Client: This site on a virulence factor domain-containing protein mixes charged side chains, exposed hydrophobic groups and a glycine-rich stretch of backbone. How can an antibody Fv complement them all?

Target: MAKVKIRYWKNIPVSVHVTGETDKANVQLPKIYMVTVDAVATKTGLTGAGDYVAGFRAESIERDGEAQAIASAVIDELKEKYPPTWLREQRMLAGISAEIESRIEAESQ

Starting Fv: VH: QVQLVQSGAEVKKPGASVKVSCKASGYTFTDSIMNWVRQAPGQGLEWIGWIFIEFGTKKYNEKFKGRVTMTRDTSISTAYMELSRLRSDDTAVYYCATNQEEGNGVMAYWGQGTLVTVSS VL: DIQMTQSPSSLSASVGDRVTITCKASQNIYNKLAWFQQKPGKAPKALIYSASKLQSGVPSRFSGSGSGTDFTLTISSLQPEDFATYYCQQDRTAPSTFGQGTKLEIK

Modelled complex:
């Protein structure tokens, strides 16, 4: 059994880290995922280093097989679960949230 | 214990480049952010940028855009800051500073500083 | 860019005094404010992050307060090792910016 660590920024997956008994694999998702993270962070005002770093989290699962093969399979599963259309939705939701927060802040003045 | 050890002082002529190194130990380097900050003699602190070590993603102060490059080598736990087209007003002590881990301030631990002197 | 203005620029105090240093941001930075101490020839030392959270290993006589645009660093009972220059820093918006510093001198 290999331990699989999936790294996210908030709900956006960014990397997969597999530790097997004799092997390891560390694979990043395609660049569009980190590009989406950066876009969401910008739109929601999380551009300071502290806010940016605070968005990272991880989930762990277990899988049988070779570390590199597991990493590739998990990457493919994540790409299917979080397709480009979902990434566009994350950007859109970030913009809506920022507008709502701006209106609330203006009204409390 | 967290330690950041920087490369030694440098003297440069205007128009040259300088590359300052910052070797990290005592924590997981790839899980961290590295900030670069400078301080001109008798002056306050000025932020240059940060790099997130795992991905190499960077944020530069626009003042240095086009002249600064931040890199890292995870195999030797070392971050680098290169400043090109040096001018006399780039004379300063250059610091690296890390958050080390989640739940600390973003500049919790500092290197000892590297004096860069730019003179004719 | 967000300007950070510290007051006073310098002050003299005696051991045992309660000292207050203020920092004003040119726009709302919420609680994204840190405080640093720097002695001559040394790197800055982190004291406070997130406006009021004490950095590990920092004595409890240091405290931070404030939110929005007005922030305060307080030293409740000044010790000989506290004579230094103090800086505030905002980390809400890039570029991150520092106050001009407050030099705390022995009276």
């Amino acid at each position: 059994m290999a331990k699989v660590k999936i790294r996210y920024w908030k709900n956006i997956p960014v990397s997969v880290h597999v530790t097997g008994e004799t092997d390891k694999a560390n694979v990043q998702l395609p660049k569009i995922y980190m590009v989406t993270v950066d876009a969401v962070a910008t739109k929601t005002g999380l551009t300071g280093a502290g806010d940016y770093v605070a968005g990272f989290r991880a989930e762990s699962i277990e899988r049988d097989g070779e570390a590199q093969a597991i990493a590739s399979a998990v990457i493919d599963e994540l790409k299917e679960k979080y397709p480009p259309t979902w990434l566009r939705e994350q950007r859109m939701l970030a913009g809506i949230s920022a507008e709502i927060e701006s209106r609330i802040e203006a009204e409390s003045q | 214990q967290v330690q950041l050890v920087q490369s030694g002082a440098e003297v440069k002529k205007p128009g040259a480049s300088v590359k300052v190194s910052c070797k990290a130990s005592g924590y997981t380097f790839t899980d961290s952010i590295m900030n670069w900050v400078r301080q001109a003699p008798g002056q306050g602190l000025e932020w240059i940028g940060w790099i997130f070590i795992e991905f190499g993603t960077k944020k530069y102060n626009e003042k240095f855009k086009g002249r600064v490059t931040m890199t890292r080598d995870t195999s030797i736990s070392t971050a680098y800051m290169e400043l090109s087209r040096l001018r006399s007003d780039d004379t300063a002590v250059y610091y690296c500073a890390t958050n080390q881990e989640e739940g600390n301030g973003v500049m919790a631990y500092w290197g000892q500083g590297t004096l860069v002197t730019v003179s004719s | 860019d967000i300007q950070m203005t510290q007051s006073p620029s310098s002050l003299s105090a005696s051991v045992g005094d309660r000292v207050t240093i203020t920092c004003k941001a040119s726009q709302n930075i919420y609680n994204k404010l840190a405080w640093f101490q720097q002695k001559p020839g040394k790197a800055p030392k982190a004291l406070i992050y997130s406006a009021s959270k004490l950095q590990s290993g920092v004595p409890s006589r240091f405290s931070g307060s404030g939110s929005g645009t007005d922030f305060t660093l307080t030293i409740s009972s000044l010790q000989p090792e506290d004579f230094a220059t103090y800086y505030c820093q905002q980390d809400r918006t890039a570029p991150s910016t520092f106050g001009q510093g407050t030099k705390l001198e022995i009276k």

Consultant: We can compare variants with the parent sequence, the best design so far. All structures and effects here are model predictions, untested by experiment. Antibody residues carry HC or LC, for heavy or light chain, and are numbered sequentially along each; unprefixed residues are the target's.

Client: What about HC E54->H with HC F55->L?

Consultant: In CDR-H2, HC E54 forms a salt bridge with R7 and hydrogen bonds with S15, H17 and, through backbone, Q28. HC F55 rests against V14, Q28 and M34. Predicted affinity falls sharply. Leucine keeps hydrophobic contacts, but histidine merely leans on R7, so the lost polar network is a likely cause.

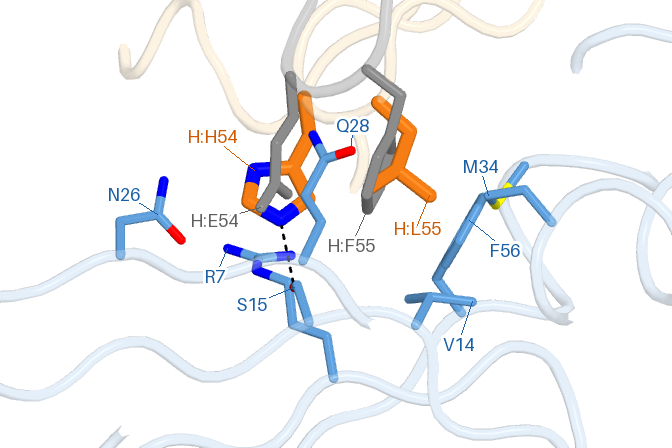
HC E54->H and HC F55->L near R7, V14 and M34, with old side chains gray, new ones orange and target residues blue. Only one of the repeated predictions is pictured each time, with dashes for its possible hydrogen bonds; the text counts only contacts that most of the models share.

Client: And HC T30->N with HC E54->W?

Consultant: HC T30 has no stable contact, while HC E54 holds that network. The predicted effect is strongly negative. Asparagine also makes no lasting contact, and tryptophan only lies against H17, probably a poor substitute for charge pairing.

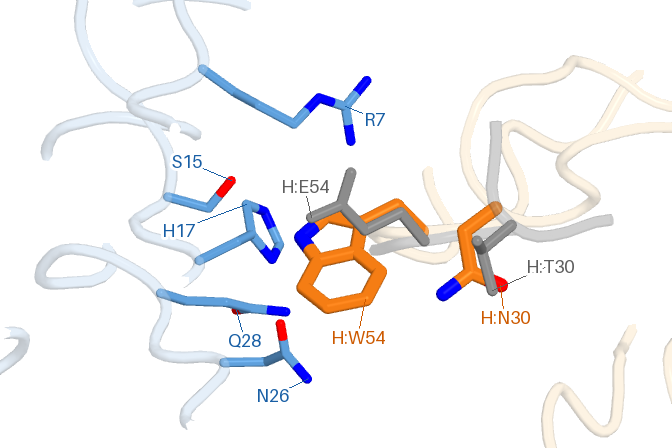
HC T30->N and HC E54->W, with R7, S15 and H17.

Client: HC D31->E with LC R92->K?

Consultant: HC D31 pairs with R7, and LC R92 hydrogen-bonds to the G45 backbone. This is predicted to be tolerated, with little change. Glutamate pairs with K5 and lysine with D51, while LC Y30 loses its bond to E105. The trades may balance, and the parent sequence stays.

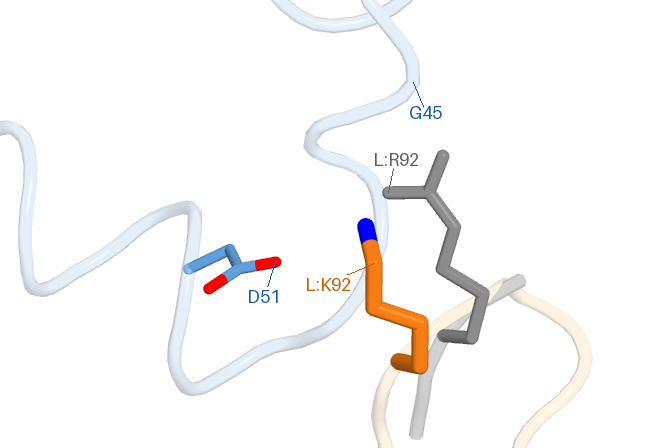
LC R92->K, with G45 and D51.

Client: What happens with LC K32->R and LC D91->Y?

Consultant: LC K32 forms a salt bridge with D51. LC D91, in CDR-L3, sits against G48 and hydrogen-bonds to the backbone of A49 and G50. Predicted affinity falls steeply. No reliable pose emerges, so I can only suspect that tyrosine crowds this backbone.

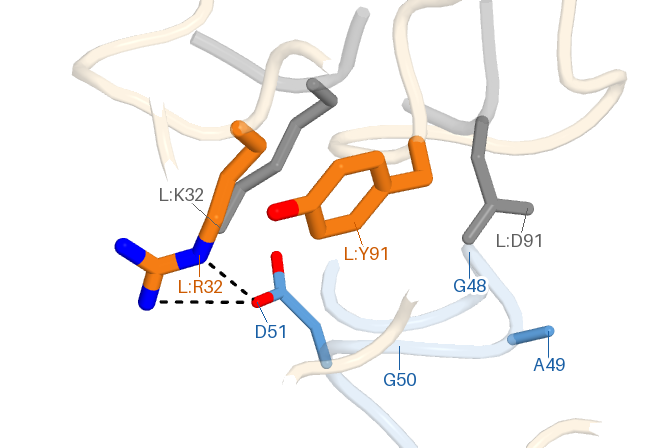
LC K32->R and LC D91->Y, with G48, A49, G50 and D51.

Client: HC I33->Y with HC F55->Y?

Consultant: HC I33 touches A49 and V53; HC F55 covers V14, Q28 and M34. The pair is predicted to be very damaging. Both tyrosines keep those contacts, and HC Y55 adds F56 and a hydrogen bond to S15, so the contacts do not explain the loss.

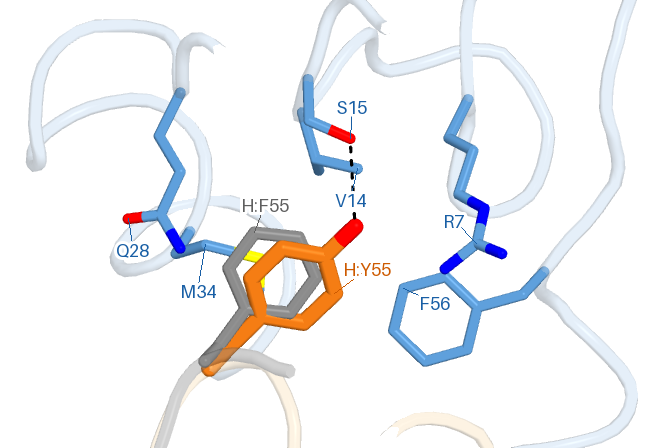
HC F55->Y, with V14, S15, Q28, M34 and F56.

Client: Suppose we take HC F55->S and LC Y30->S?

Consultant: These replace the ring over V14, Q28 and M34 and the tyrosine bonded to E105. Predicted affinity falls a long way. HC S55 reaches only M34, LC S30 holds nothing steadily, and bonds to S15 and G45 disappear. Serine is probably too small at one or both positions.

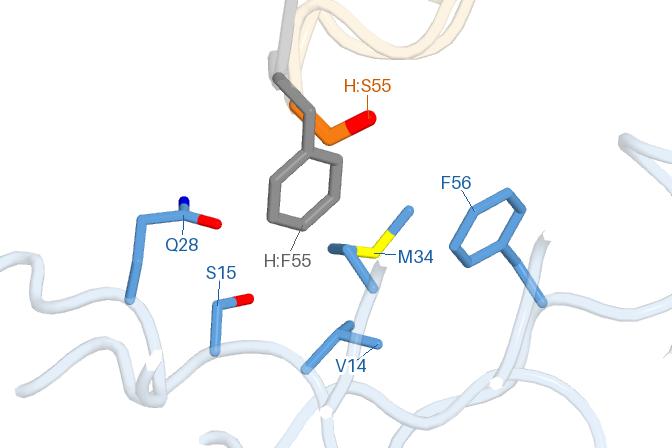
HC F55->S, with V14, Q28 and M34.

Client: HC E102->I with LC D91->R?

Consultant: HC E102, in CDR-H3, has no regular partner; LC D91 grips the A49 and G50 backbone. The predicted effect is heavily negative. Isoleucine gains F56, but arginine only grazes the backbone. Its side chain cannot accept hydrogen bonds from amide NH groups as aspartate can, which may be the cost.

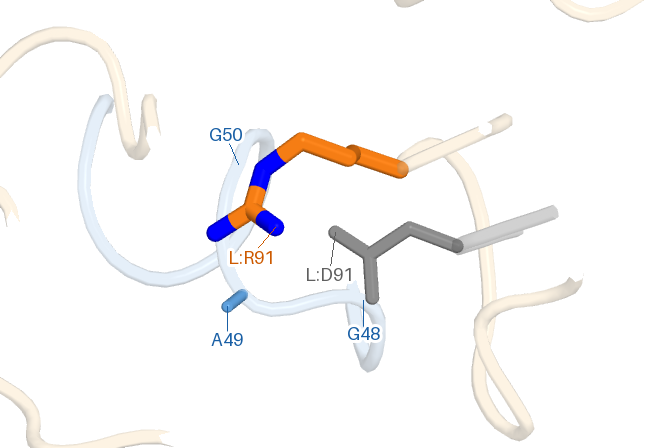
LC D91->R, with G48, A49 and G50.

Client: How about HC D31->S and HC F55->R?

Consultant: HC D31 pairs with R7, and HC F55 lies on the V14 and M34 patch. Predicted affinity falls substantially. Serine gives up the salt bridge; arginine bonds to Q28 but leaves V14, and HC E54 loses S15. A charge plausibly suits this greasy patch poorly, though either edit could contribute.

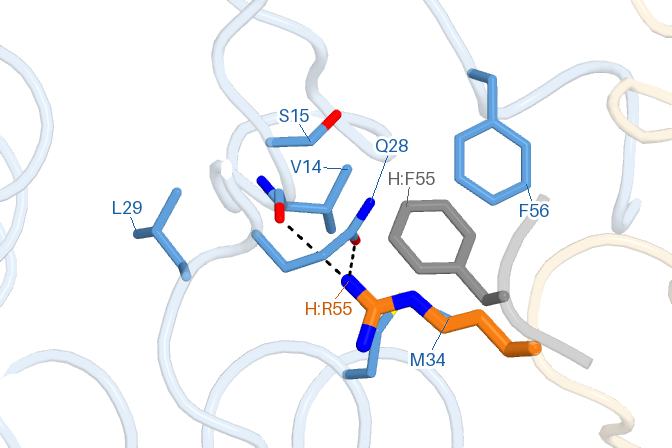
HC F55->R, with V14, Q28 and M34.

Client: HC F52->Y with HC N99->Q?

Consultant: HC F52 packs against F56, while HC N99 just brushes V53. Predicted affinity rises, and both edits enter the parent sequence. Tyrosine keeps F56 and hydrogen-bonds to R7, and the longer glutamine reaches A49. Either addition could explain the gain.

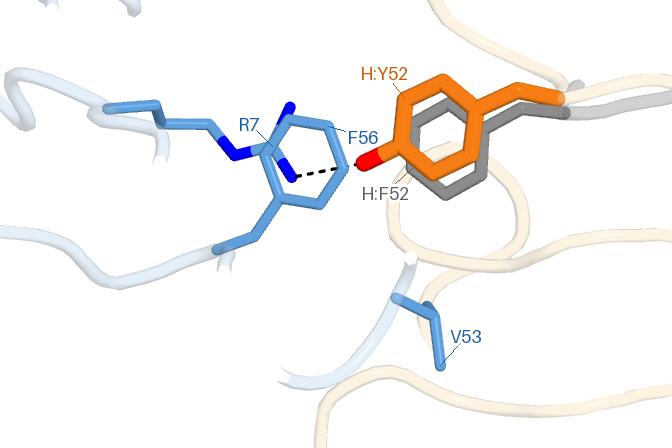
HC F52->Y, with R7, V53 and F56.

Client: HC E54->H with LC D91->M?

Consultant: HC E54 engages R7, S15, H17 and Q28; LC D91 engages G48, A49 and G50. This is predicted to be severely damaging. The pose is too uncertain to read, but removing both carboxylates may loosen both chains' hold.

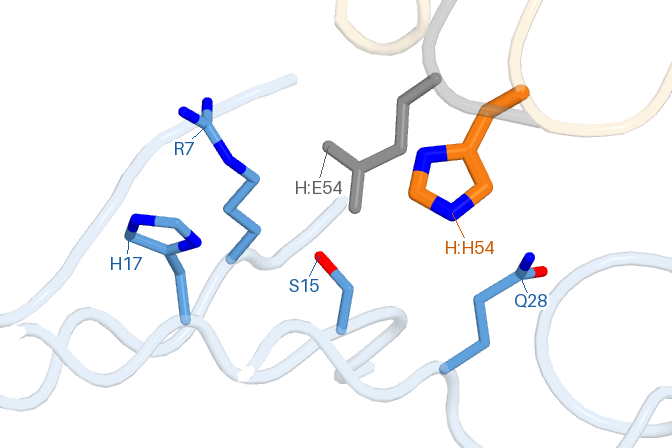
HC E54->H, with R7, S15, H17 and Q28.

Client: And HC Y52->W with HC E54->Y?

Consultant: Both current residues bond to R7, and HC Y52 also touches F56. Predicted affinity falls markedly. Tryptophan shifts to M34 and the target's Y52, while tyrosine lies across S15, H17 and Q28. Packing apparently cannot replace the polar bonds.

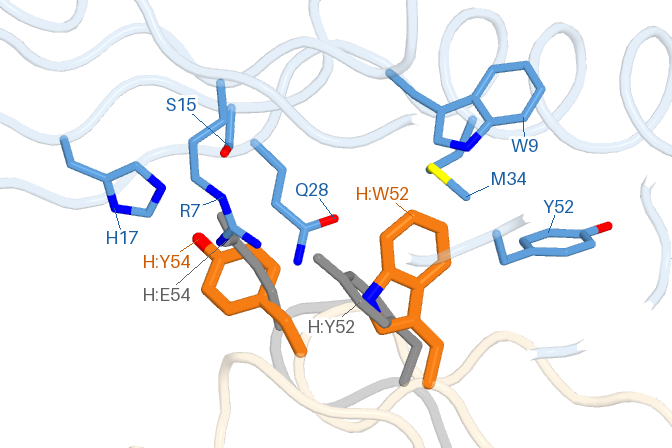
HC Y52->W and HC E54->Y, with R7, H17, M34 and target Y52.

Client: What of HC D31->F with LC T93->S?

Consultant: HC D31 now pairs with both K5 and R7; LC T93 skims T47. The predicted effect is positive, so both edits are carried forward. Phenylalanine settles against R7 and H17, while serine remains peripheral. A ring against these flat side chains may outweigh the exposed salt bridges, although that edit is not isolated.

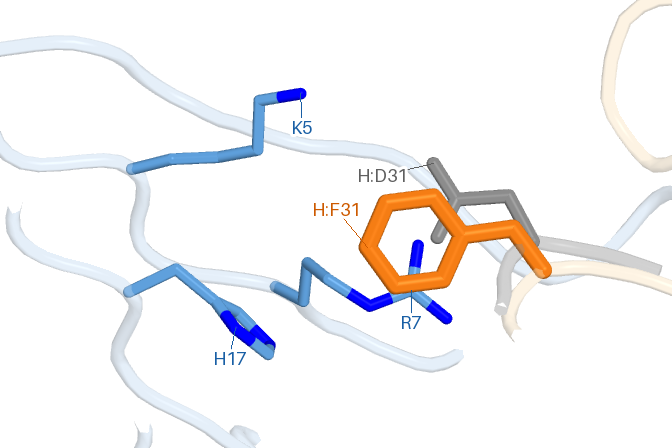
HC D31->F, with K5, R7 and H17.

Client: HC F31->Y with LC D91->H?

Consultant: HC F31 rests on R7 and H17, and LC D91 holds the A49 and G50 backbone. Predicted affinity falls greatly. Tyrosine preserves the ring's contacts, whereas histidine loses the backbone bonds, making it the likelier cause.

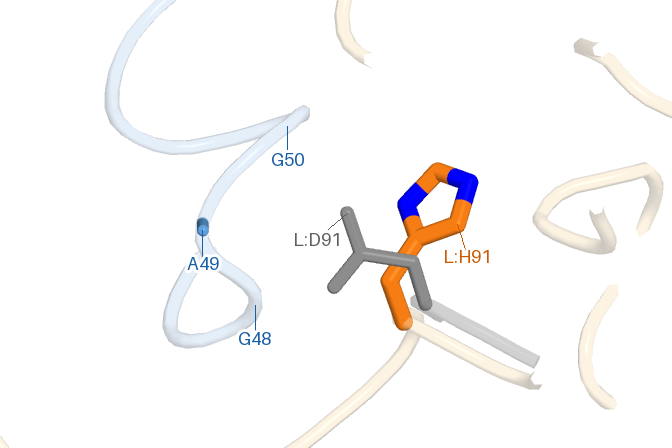
LC D91->H, with G48, A49 and G50.

Client: How do HC E54->D and HC F55->M fare?

Consultant: They alter the glutamate bridging R7, S15 and H17 and the ring over V14, Q28 and M34. The predicted effect is large and negative. Aspartate hardly reaches R7, methionine misses V14, and HC F31 loses H17. Length and shape seem to matter even when charge and hydrophobicity are conserved.

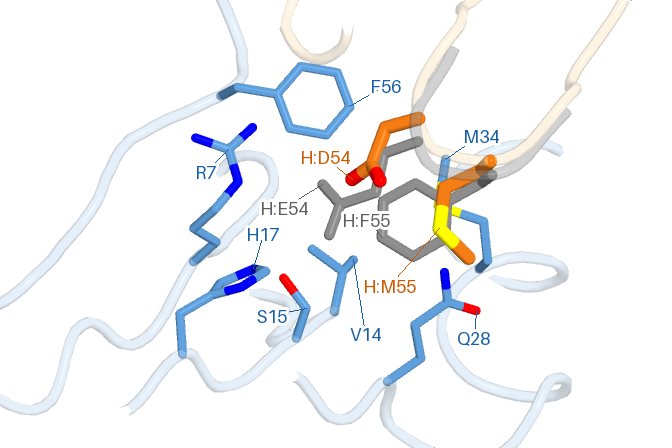
HC E54->D and HC F55->M, with R7, V14, H17 and M34.

Client: HC Y52->F with HC T57->N?

Consultant: HC Y52 bonds to R7 and contacts target Y52 and F56; HC T57 only grazes M34, D38 and target Y52. Predicted affinity is essentially unchanged, and neither edit is kept. Phenylalanine loses the R7 bond, while asparagine bonds to D38 and target Y52, perhaps compensating.

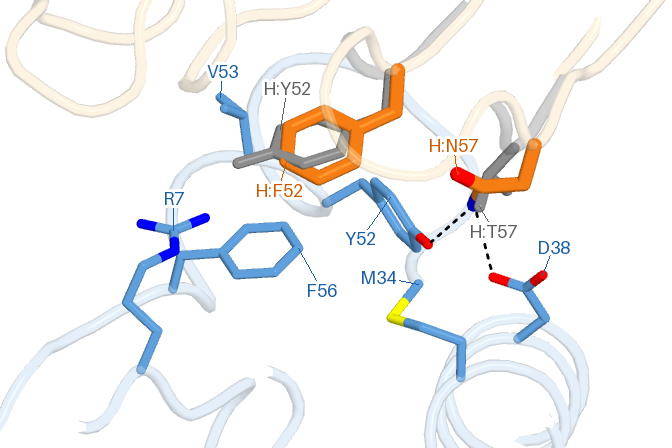
HC Y52->F and HC T57->N, with R7, D38 and target Y52.

Client: HC F31->V with LC D91->E?

Consultant: HC F31 covers R7 and H17, while LC D91 bonds to both A49 and G50. The combination is predicted to be highly damaging. Valine scarcely meets R7, and glutamate retains only the G50 bond. The first may be too small, the second too long.

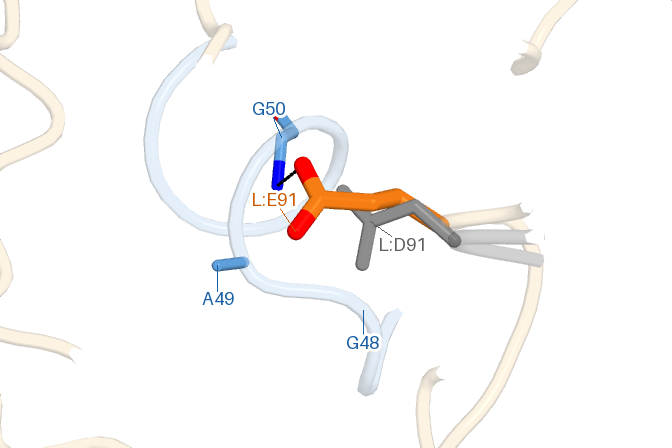
LC D91->E, with G48, A49 and G50.

Client: HC I33->L with HC K58->T?

Consultant: HC I33 currently touches only A49, and HC K58 has no persistent contact. This is predicted to be advantageous, and both edits join the parent sequence. Leucine spans A49 and V53, and HC F55 gains S15 and F56. Leucine's branching may fit better, though threonine, still without stable contacts, could help indirectly.

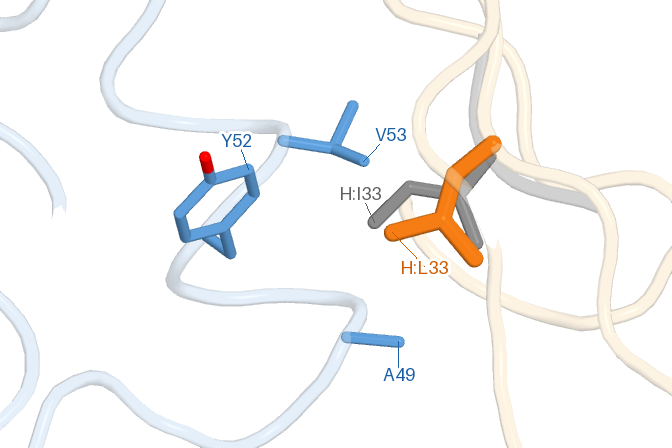
HC I33->L, with A49, target Y52 and V53.

Client: HC L33->F with HC W50->Q?

Consultant: HC L33 lies against A49 and V53, and HC W50 against A49 and target Y52. Predicted affinity falls drastically. Without a dependable pose, crowding by phenylalanine and loss of the tryptophan's broad face remain guesses.

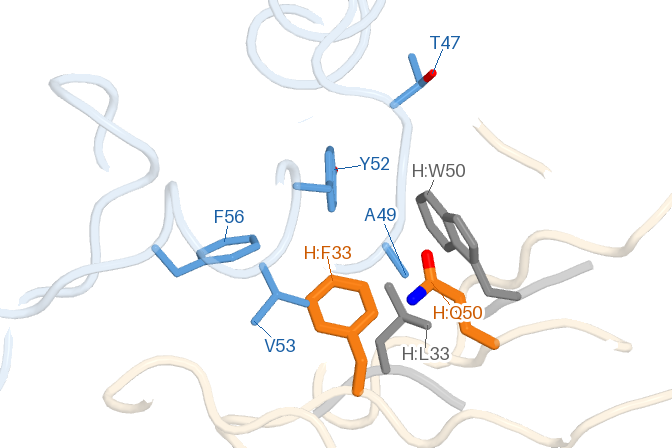
HC L33->F and HC W50->Q, with A49, target Y52 and V53.

Client: Which design comes out best?

Consultant: The one carrying HC D31->F, HC I33->L, HC F52->Y, HC K58->T, HC N99->Q and LC T93->S. Its predicted affinity is far above the start's, and its modelled interface is confident.

Final Fv: VH: QVQLVQSGAEVKKPGASVKVSCKASGYTFTFSLMNWVRQAPGQGLEWIGWIYIEFGTTKYNEKFKGRVTMTRDTSISTAYMELSRLRSDDTAVYYCATQQEEGNGVMAYWGQGTLVTVSS VL: DIQMTQSPSSLSASVGDRVTITCKASQNIYNKLAWFQQKPGKAPKALIYSASKLQSGVPSRFSGSGSGTDFTLTISSLQPEDFATYYCQQDRSAPSTFGQGTKLEIK

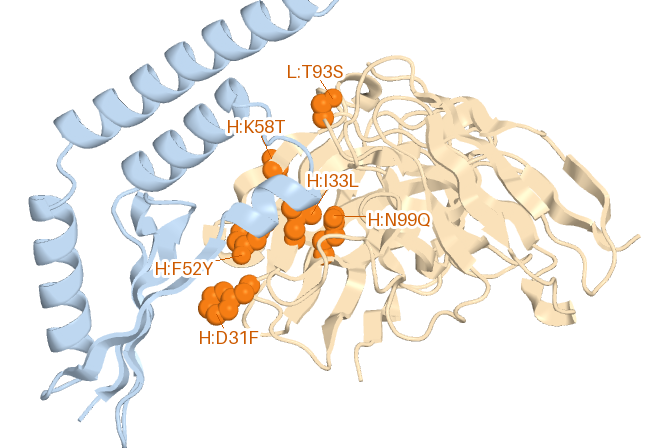
The final complex, with the target pale blue, the binder pale orange and side chains differing from the start as orange spheres.

Client: So what does this target want?

Consultant: The predictions favor precisely sized carboxylates: glutamate at HC 54 for R7, S15 and H17, and aspartate at LC 91 for the A49 and G50 backbone. They favor phenylalanine at HC 55 over V14 and M34, an aromatic ring at HC 31 against R7 and H17, and tyrosine or phenylalanine at HC 52 against F56. HC L33, HC W50 and HC Q99 cover A49 and its helix, while HC E101 pairs with R7 and LC K32 with D51.

They argue against replacing HC E54, HC F55 or LC D91, even conservatively, and against aromatic bulk at HC 33. Since edits came in pairs, each single-position preference remains an inference.